# A nanobody against a phosphopantetheine binding protein

The starting nanobody sits on a largely helical face of its target, the phosphopantetheine binding protein of Anaerobacterium chartisolvens. Every structure and effect on binding described here comes from computation rather than experiment.

Target: MEIDYVRTVIKQLILKKAECPEFKDDIDLFSTGLNLNSIQYIELVVEIETKFGIKFDNKDLLIDAFNNVGELVRYVFSKVELKHKQE

Starting nanobody: QVQLQESGGGLEQPGGSLRLSCATSGVTGTILARGWYRQAPGKQRELVATFLVFGSKNYADFVEGRFTISRDNAKNTVYLQMNGLRPEDTAVYYCHAILRGSSGYGYEPYWGQGTQVTVSS

Predicted structure:
């Protein structure tokens, strides 16, 4: 699975909540960027888990776990890669 | 069946205090978040405060340090301590919870019926 595919899917999930039609990977998830609140953040994470069949580590469910969309994408990609290796 | 039961609303004077309670029953899985929303007449429902699964507390800017969210795990209850009440805090306050789906994936939202808070002008 390619990182570009993971990025595309994550951006589609974000767009359902943030109403920002286009953004770069360095955008902040919260008030200085996408303006997600803490409930929307937890919903997003859980939706990502479902879409890719992965689980975030407990520490990464915290609101300050990722500085921007790019960090989130790389984290998810690493989890997807680990799952694929175990298959 | 998951149920959220609010209590503690009422009529108060400016500068007064109220404590809202939300008892949760019927939960068999993980609660990802609990919190409080409010809705004033003619306005959209807005987030007031949240308590996330790993202890993080978050407040809307308009709270300005006046409200405190807390929980009592033994009673499966979340509280909103409201101090320094203002007429603009007049609204129906709703308890909200997000539970992890029964498969271990996804989430399910739940809402209480609401409790009226009225602050006289």
């Amino acid at each position: 699975m390619e990182i570009d595919y993971v990025r595309t899917v994550i951006k589609q999930l974000i767009l359902k909540k943030a109403e920002c039609p286009e953004f770069k990977d360095d955008i902040d998830l919260f008030s200085t960027g996408l303006n997600l609140n803490s409930i929307q953040y937890i919903e997003l994470v859980v939706e990502i888990e479902t879409k890719f069949g992965i689980k975030f580590d407990n520490k990464d469910l915290l609101i300050d776990a990722f500085n921007n969309v790019g960090e989130l994408v790389r984290y998810v990609f690493s989890k997807v890669e680990l799952k694929h290796k175990q298959e | 069946q998951v149920q959220l039961q609010e209590s503690g609303g009422g009529l108060e004077q400016p500068g007064g205090s109220l404590r809202l309670s939300c008892a949760t029953s019927g939960v068999t899985g993980t609660i990802l978040a609990r919190g409080w929303y409010r809705q004033a007449p003619g306005k959209q429902r807005e987030l007031v405060a949240t308590f996330l699964v790993f202890g993080s507390k978050n407040y809307a800017d308009f709270v300005e340090g006046r409200f405190t969210i807390s929980r009592d795990n033994a009673k499966n209850t979340v509280y909103l301590q409201m101090n320094g009440l203002r007429p603009e805090d007049t609204a129906v306050y709703y308890c909200h919870a997000i539970l992890r789906g029964s498969s271990g994936y996804g989430y399910e939202p739940y809402w209480g019926q609401g409790t009226q808070v009225t602050v006289s002008s």

Numbering runs sequentially along each chain, without an antibody scheme. The binder's Leu32 (CDR1) rests on target Ile42, while its Leu47 (framework), Thr50 (CDR2) and Ile98 (CDR3) gather around target Ile39. CDR2 also meets target Ser38, Asn58 and Leu61. In CDR3, Arg100 forms a salt bridge with target Glu49, and Tyr105 and Tyr107 lie along the target from Glu43 to Lys55. Each variant is made from, and compared with, the best design so far, called the template.

## The CDR2 surface

Thr30Glu + Phe54His + Asn58Asp is predicted to stabilize the complex and becomes the template. His54 keeps the phenylalanine's packing against target Asn58 and Leu61, and its polar ring adds a hydrogen bond to that asparagine. Binder Asp58 stays against target Ser38, now hydrogen bonding to it, and reaches target Ile63. Binder His96 also settles against target Ile39, while position 30 in CDR1 has no lasting contact before or after. The new hydrogen bonds may explain the gain, but no single mutation can be credited.

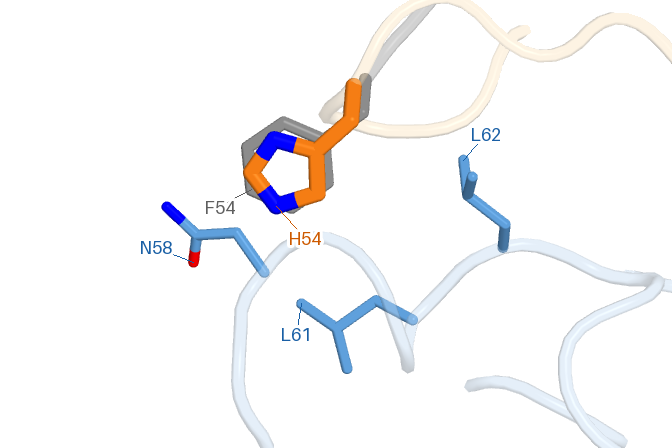
Phe54His beside target Asn58, Leu61 and Leu62, with the old side chain gray, the new one orange and target residues blue. The close-ups each come from a single predicted structure, whose polar contacts are dashed; the text goes by what most predictions agree on, which may be fewer bonds.

Val53Thr leaves predicted stability about the same, so the template stands. Valine only grazes target Leu61, and the similarly sized threonine finds no steady partner. Small shifts elsewhere may offset one another: binder His54 loses its hydrogen bond, for example, while binder Asp58 gains one to the backbone of target Ser38.

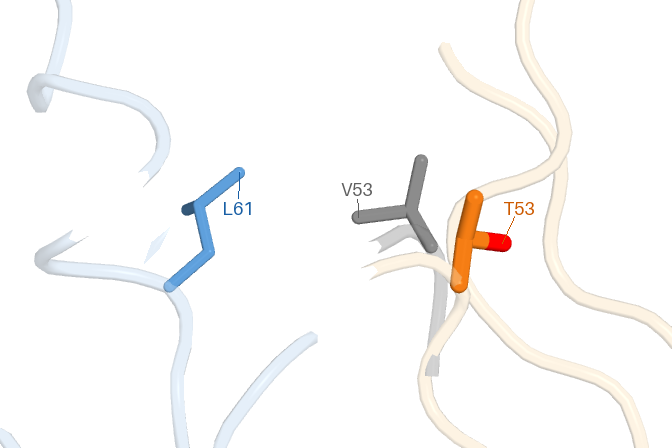
Val53Thr near target Leu61.

Leu52Asp is predicted to destabilize the complex greatly. In the template, this leucine lies against target Ser38 and Ile42; with aspartate, the nanobody cannot be placed reliably. The cost of burying a carboxylate beside a hydrophobic surface is a likely cause.

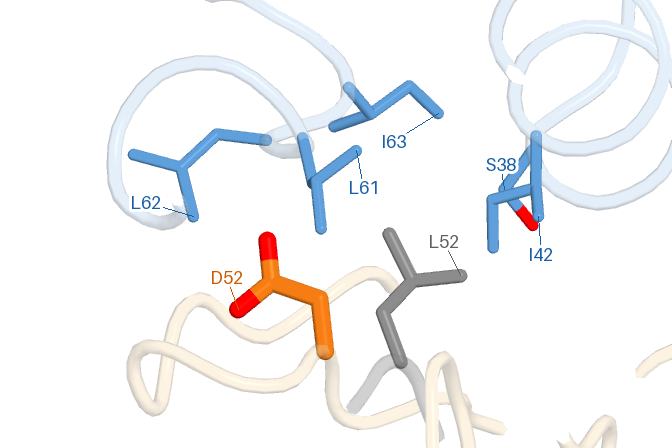
Leu52Asp with target Ser38, Ile42, Leu61, Leu62 and Ile63.

## CDR3 along the target helix

With Tyr107His, the complex is predicted to be destabilized. Histidine still touches target Glu43 and Val46 and hydrogen bonds to Glu47, but loses tyrosine's packing against Glu47. Some CDR2 contacts also disappear. The larger ring seems to supply something that the hydrogen bond alone cannot.

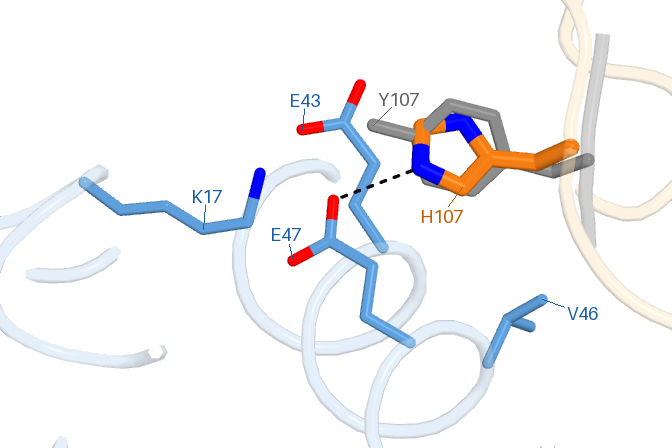
Tyr107His with target Lys17, Glu43, Val46 and Glu47.

A large destabilization is predicted for His96Asp, at the base of CDR3. The histidine's contact with target Ile39 vanishes, as does the hydrogen bond from binder Asp58 to target Ser38. A short, charged side chain is probably a poor replacement for a ring beside isoleucine.

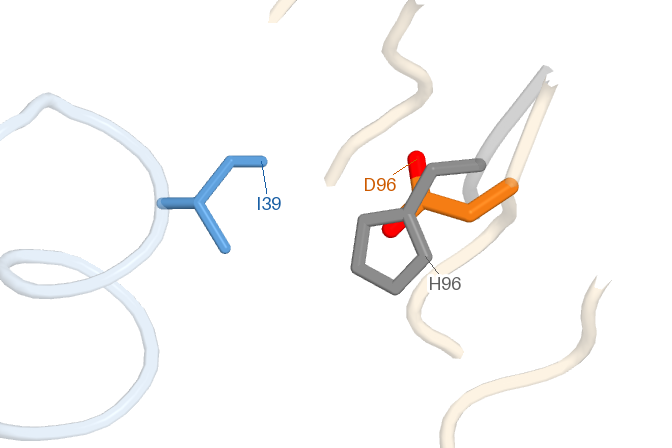
His96Asp near target Ile39.

Tyr105Asp is predicted to destabilize the complex. Tyrosine spreads across target Glu49, Thr50, Gly53 and Lys55 and hydrogen bonds to the Gly53 backbone. Aspartate trades all this for a salt bridge with target Lys55, which apparently cannot repay the lost coverage.

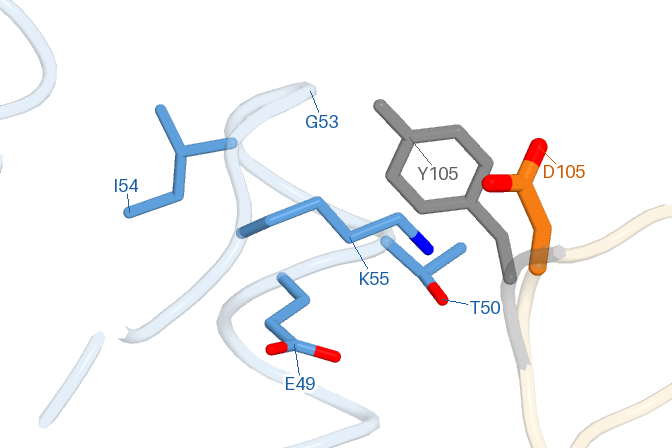
Tyr105Asp with target Glu49, Thr50, Gly53 and Lys55.

Pro109His is predicted to stabilize the complex and is carried forward. Proline has no steady partner, whereas histidine hydrogen bonds to target Glu43. Offering a donor to this acidic helix plausibly explains the gain, even though binder Thr50 and His54 lose hydrogen bonds and binder Leu52 leaves target Ile42.

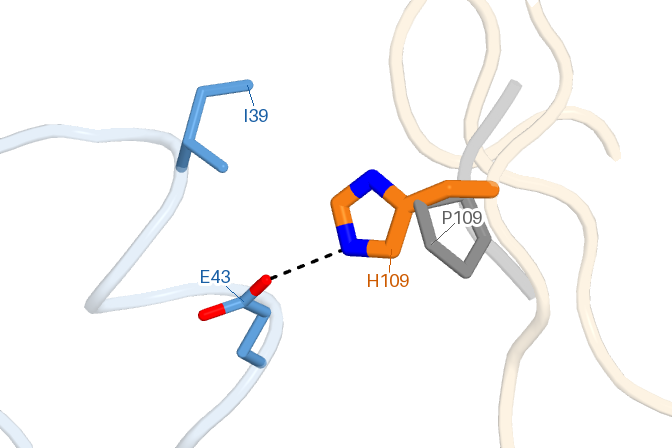
Pro109His near target Ile39 and Glu43.

For Ile98Leu, the prediction is a stabilized complex, and the mutation joins the template. The side chain's contact moves from target Ile39 to Ile42. Since these isomers differ only in branching, the benefit probably comes from a better fit to the hydrophobic patch.

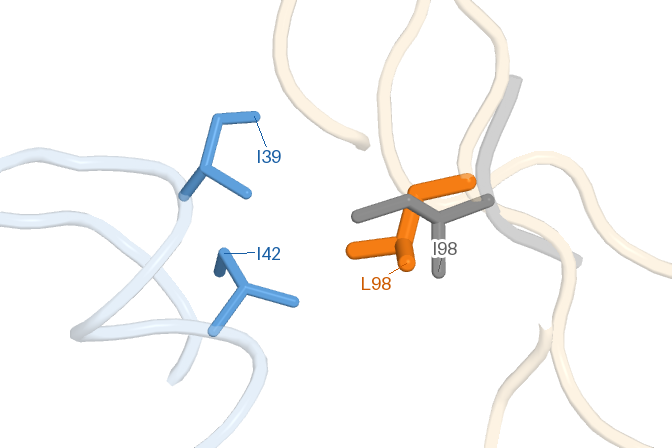
Ile98Leu with target Ile39 and Ile42.

## The CDR2 edge and the CDR3 tyrosines

His54Asp makes little difference to predicted stability and is not kept. In the current template, histidine touches target Asn58 and hydrogen bonds to its backbone. Aspartate instead leans on target Leu62, as binder Leu52 now does too, in what appears to be an even exchange.

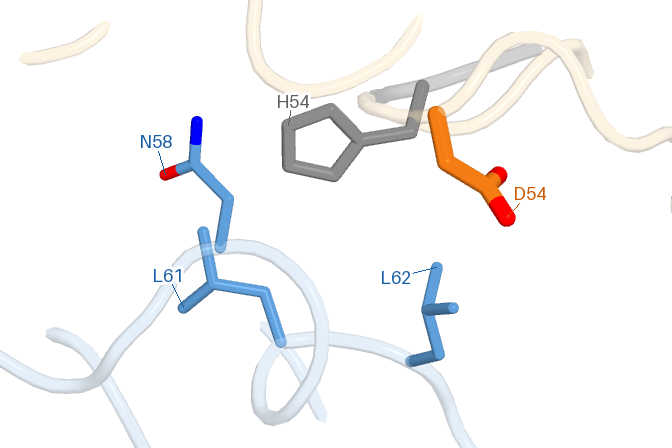
His54Asp with target Asn58, Leu61 and Leu62.

Thr50Lys + Ser56Asp + Tyr105Arg is predicted to destabilize the complex severely. Binder Lys50 retains contact with target Ile39 and adds a hydrogen bond to Ser38, while position 56 only brushes target Leu62 either way. Of the tyrosine's partners, Arg105 keeps just target Thr50, and framework Leu47 comes away from target Asn37 and Ile39. Lost packing in either region could be responsible, and the mutations' effects cannot be separated.

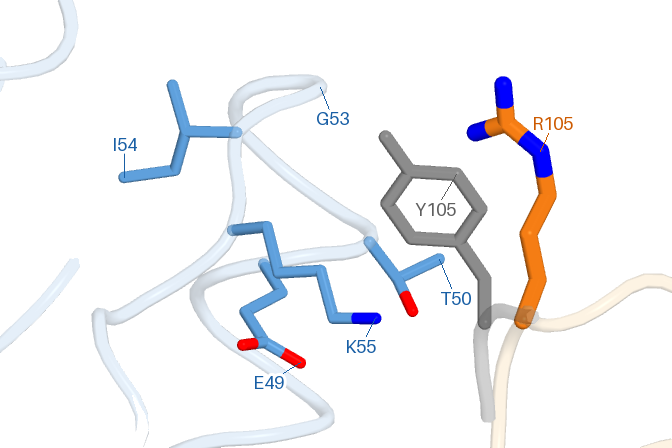
Tyr105Arg with target Glu49, Thr50, Gly53 and Lys55.

Lys57Thr is predicted to be roughly neutral, and the template is retained. Neither side chain at this CDR2 position engages the target steadily, which may be why removing the charge matters little.

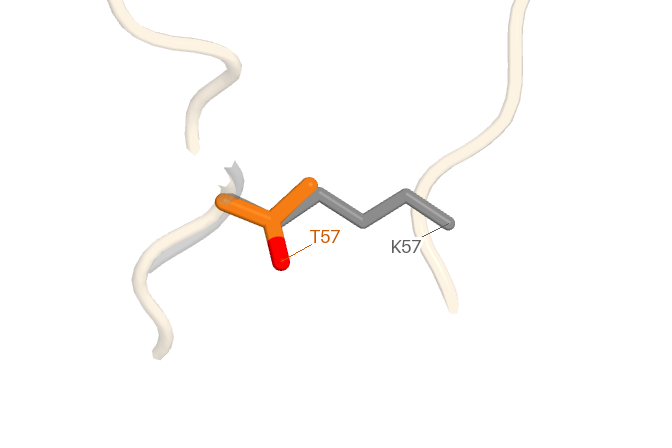
Lys57Thr, with no target residue near enough to show.

Destabilization is predicted for Tyr107Gln. Glutamine stays against target Glu43 and Val46 and hydrogen bonds to the Glu43 backbone, but gives up both packing and hydrogen bonding with target Glu47. A flexible amide seems only a partial substitute for the phenol ring.

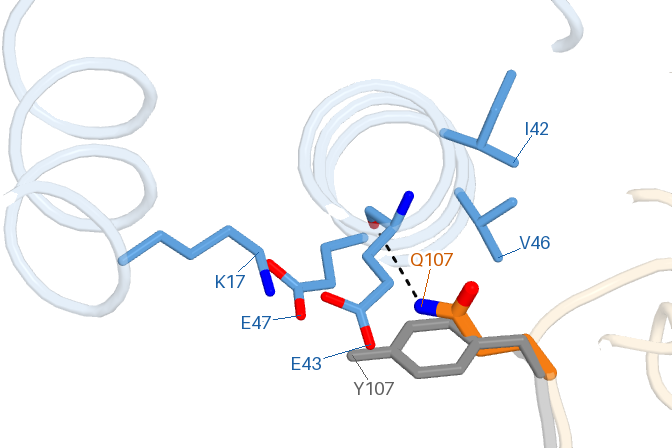
Tyr107Gln with target Glu43, Val46 and Glu47.

Together, Val53Arg + Tyr105Phe + His109Glu are predicted to destabilize the complex strongly. Arg53 exchanges valine's contact with target Leu61 for a hydrogen bond to target Asn58. Phe105 preserves much of the tyrosine's footprint but loses target Thr50. Glu109 replaces the hydrogen bond to target Glu43 with a nearby negative charge. That repulsion is a reasonable suspect, though this variant does not isolate it.

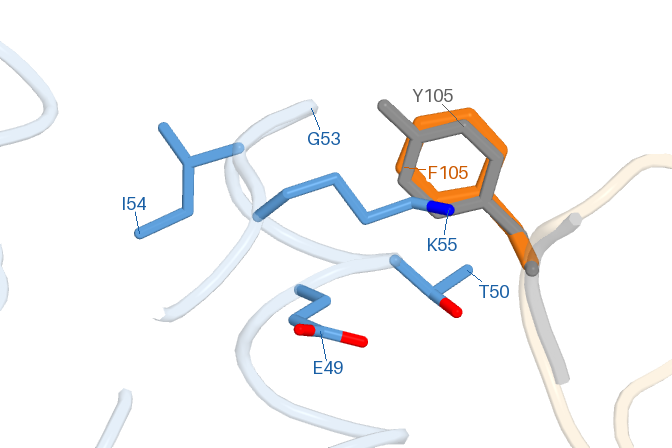
Tyr105Phe with target Glu49, Thr50, Gly53 and Lys55.

## The hydrophobic patch and its surroundings

Leu98Ala is predicted to destabilize the complex sharply. Leucine reaches target Ile42, whereas the alanine variant yields no dependable binding arrangement. A methyl group is presumably too small to fill the space that leucine or isoleucine occupies.

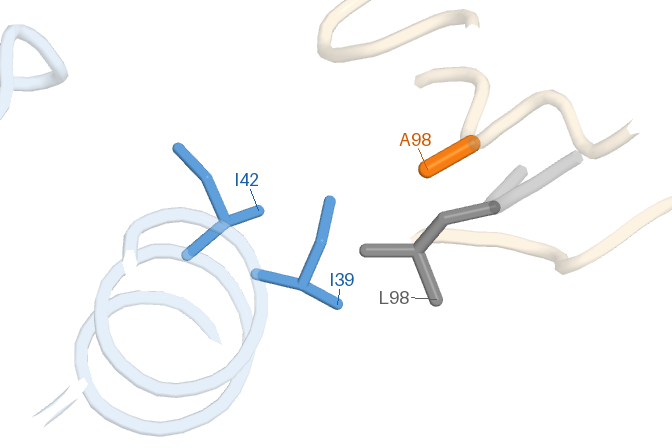
Leu98Ala near target Ile39 and Ile42.

With His54Gln, predicted stability hardly changes, and histidine stays in the template. Glutamine remains against target Asn58 without the backbone hydrogen bond. Since histidine, aspartate and glutamine fare alike, that bond appears dispensable.

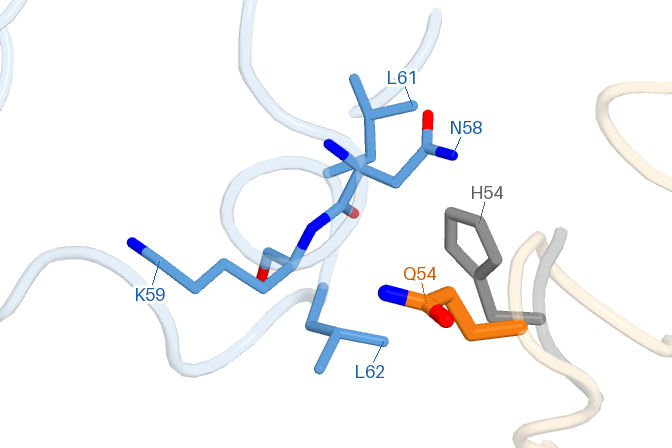
His54Gln with target Asn58, Lys59, Leu61 and Leu62.

Leu98Ile + Arg100Ile + Tyr105Lys brings a large predicted destabilization. Position 98 shifts back from target Ile42 to Ile39. Ile100 removes arginine's positive charge from beside target Lys55, but forfeits the salt bridge to Glu49 and only skims Val46 and Lys55. Lys105 holds just target Thr50, and binder Leu47 loses target Asn37 and Ile39. Reversing the favorable mutation at 98 probably contributes, but each mutation's share is unknown.

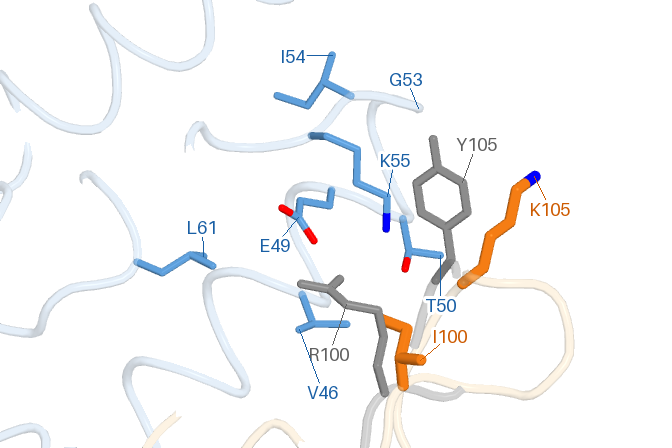
Tyr105Lys and Arg100Ile with target Val46, Glu49, Thr50, Gly53 and Lys55.

Tyr107Val is predicted to destabilize the complex greatly. Valine touches target Glu43 and Val46 but no longer reaches Glu47. Nearby, binder Gly104 loses its backbone hydrogen bond to target Lys55, and Tyr105 loses target Glu49. Unlike histidine and glutamine, valine offers no side-chain hydrogen bond, which together with the loosened loop may explain its larger penalty.

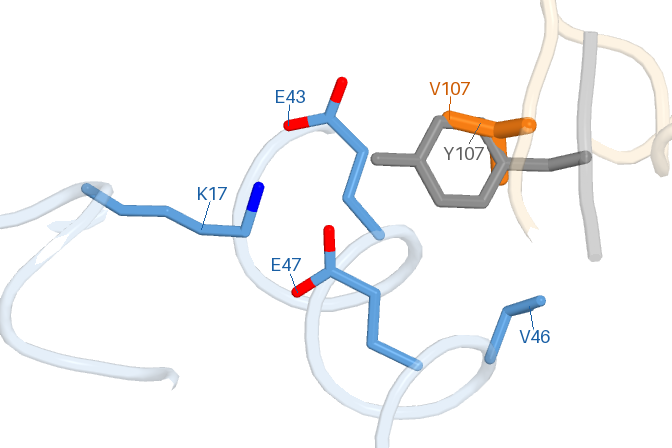
Tyr107Val with target Lys17, Glu43, Val46 and Glu47.

In CDR1, Leu32Val is predicted to destabilize the complex. Both residues touch target Ile42, so the contacts do not explain the loss, although the shorter valine may fit less snugly.

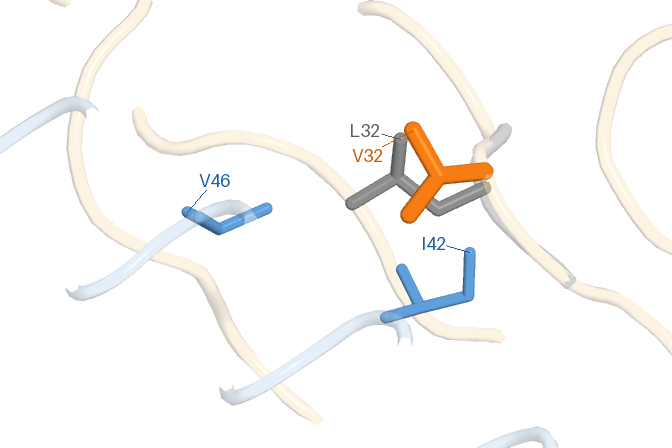
Leu32Val near target Ile42 and Val46.

## The whole interface

The best design carries Thr30Glu + Phe54His + Asn58Asp + Ile98Leu + Pro109His and is predicted to form a far more stable complex than the starting nanobody.

Best design: QVQLQESGGGLEQPGGSLRLSCATSGVTGEILARGWYRQAPGKQRELVATFLVHGSKDYADFVEGRFTISRDNAKNTVYLQMNGLRPEDTAVYYCHALLRGSSGYGYEHYWGQGTQVTVSS

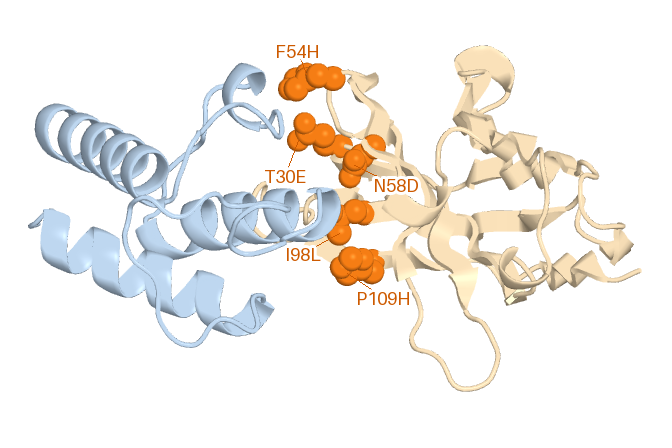
The final complex, with the target pale blue, the binder pale orange and side chains that differ from the start as orange spheres.

The predictions favor close packing around target Ser38, Ile39 and Ile42, with leucines at binder positions 32, 52 and 98, and histidine rather than aspartate at 96. Along the acidic helix, they favor tyrosine at 105 for broad coverage, tyrosine at 107 to reach target Glu47, and a hydrogen bond donor such as histidine at 109 for target Glu43. Binder Arg100 and Asp58 provide polar partners for target Glu49 and Ser38, though neither is tested alone. Binder positions 53, 54 and 57 tolerate the single polar substitutions tried.

The changes to avoid, by these predictions, are shortening the binder's Leu32 or Leu98, trading its contacting tyrosines for smaller or charged residues, and placing a carboxylate at 52, at 96 or, less certainly, at 109.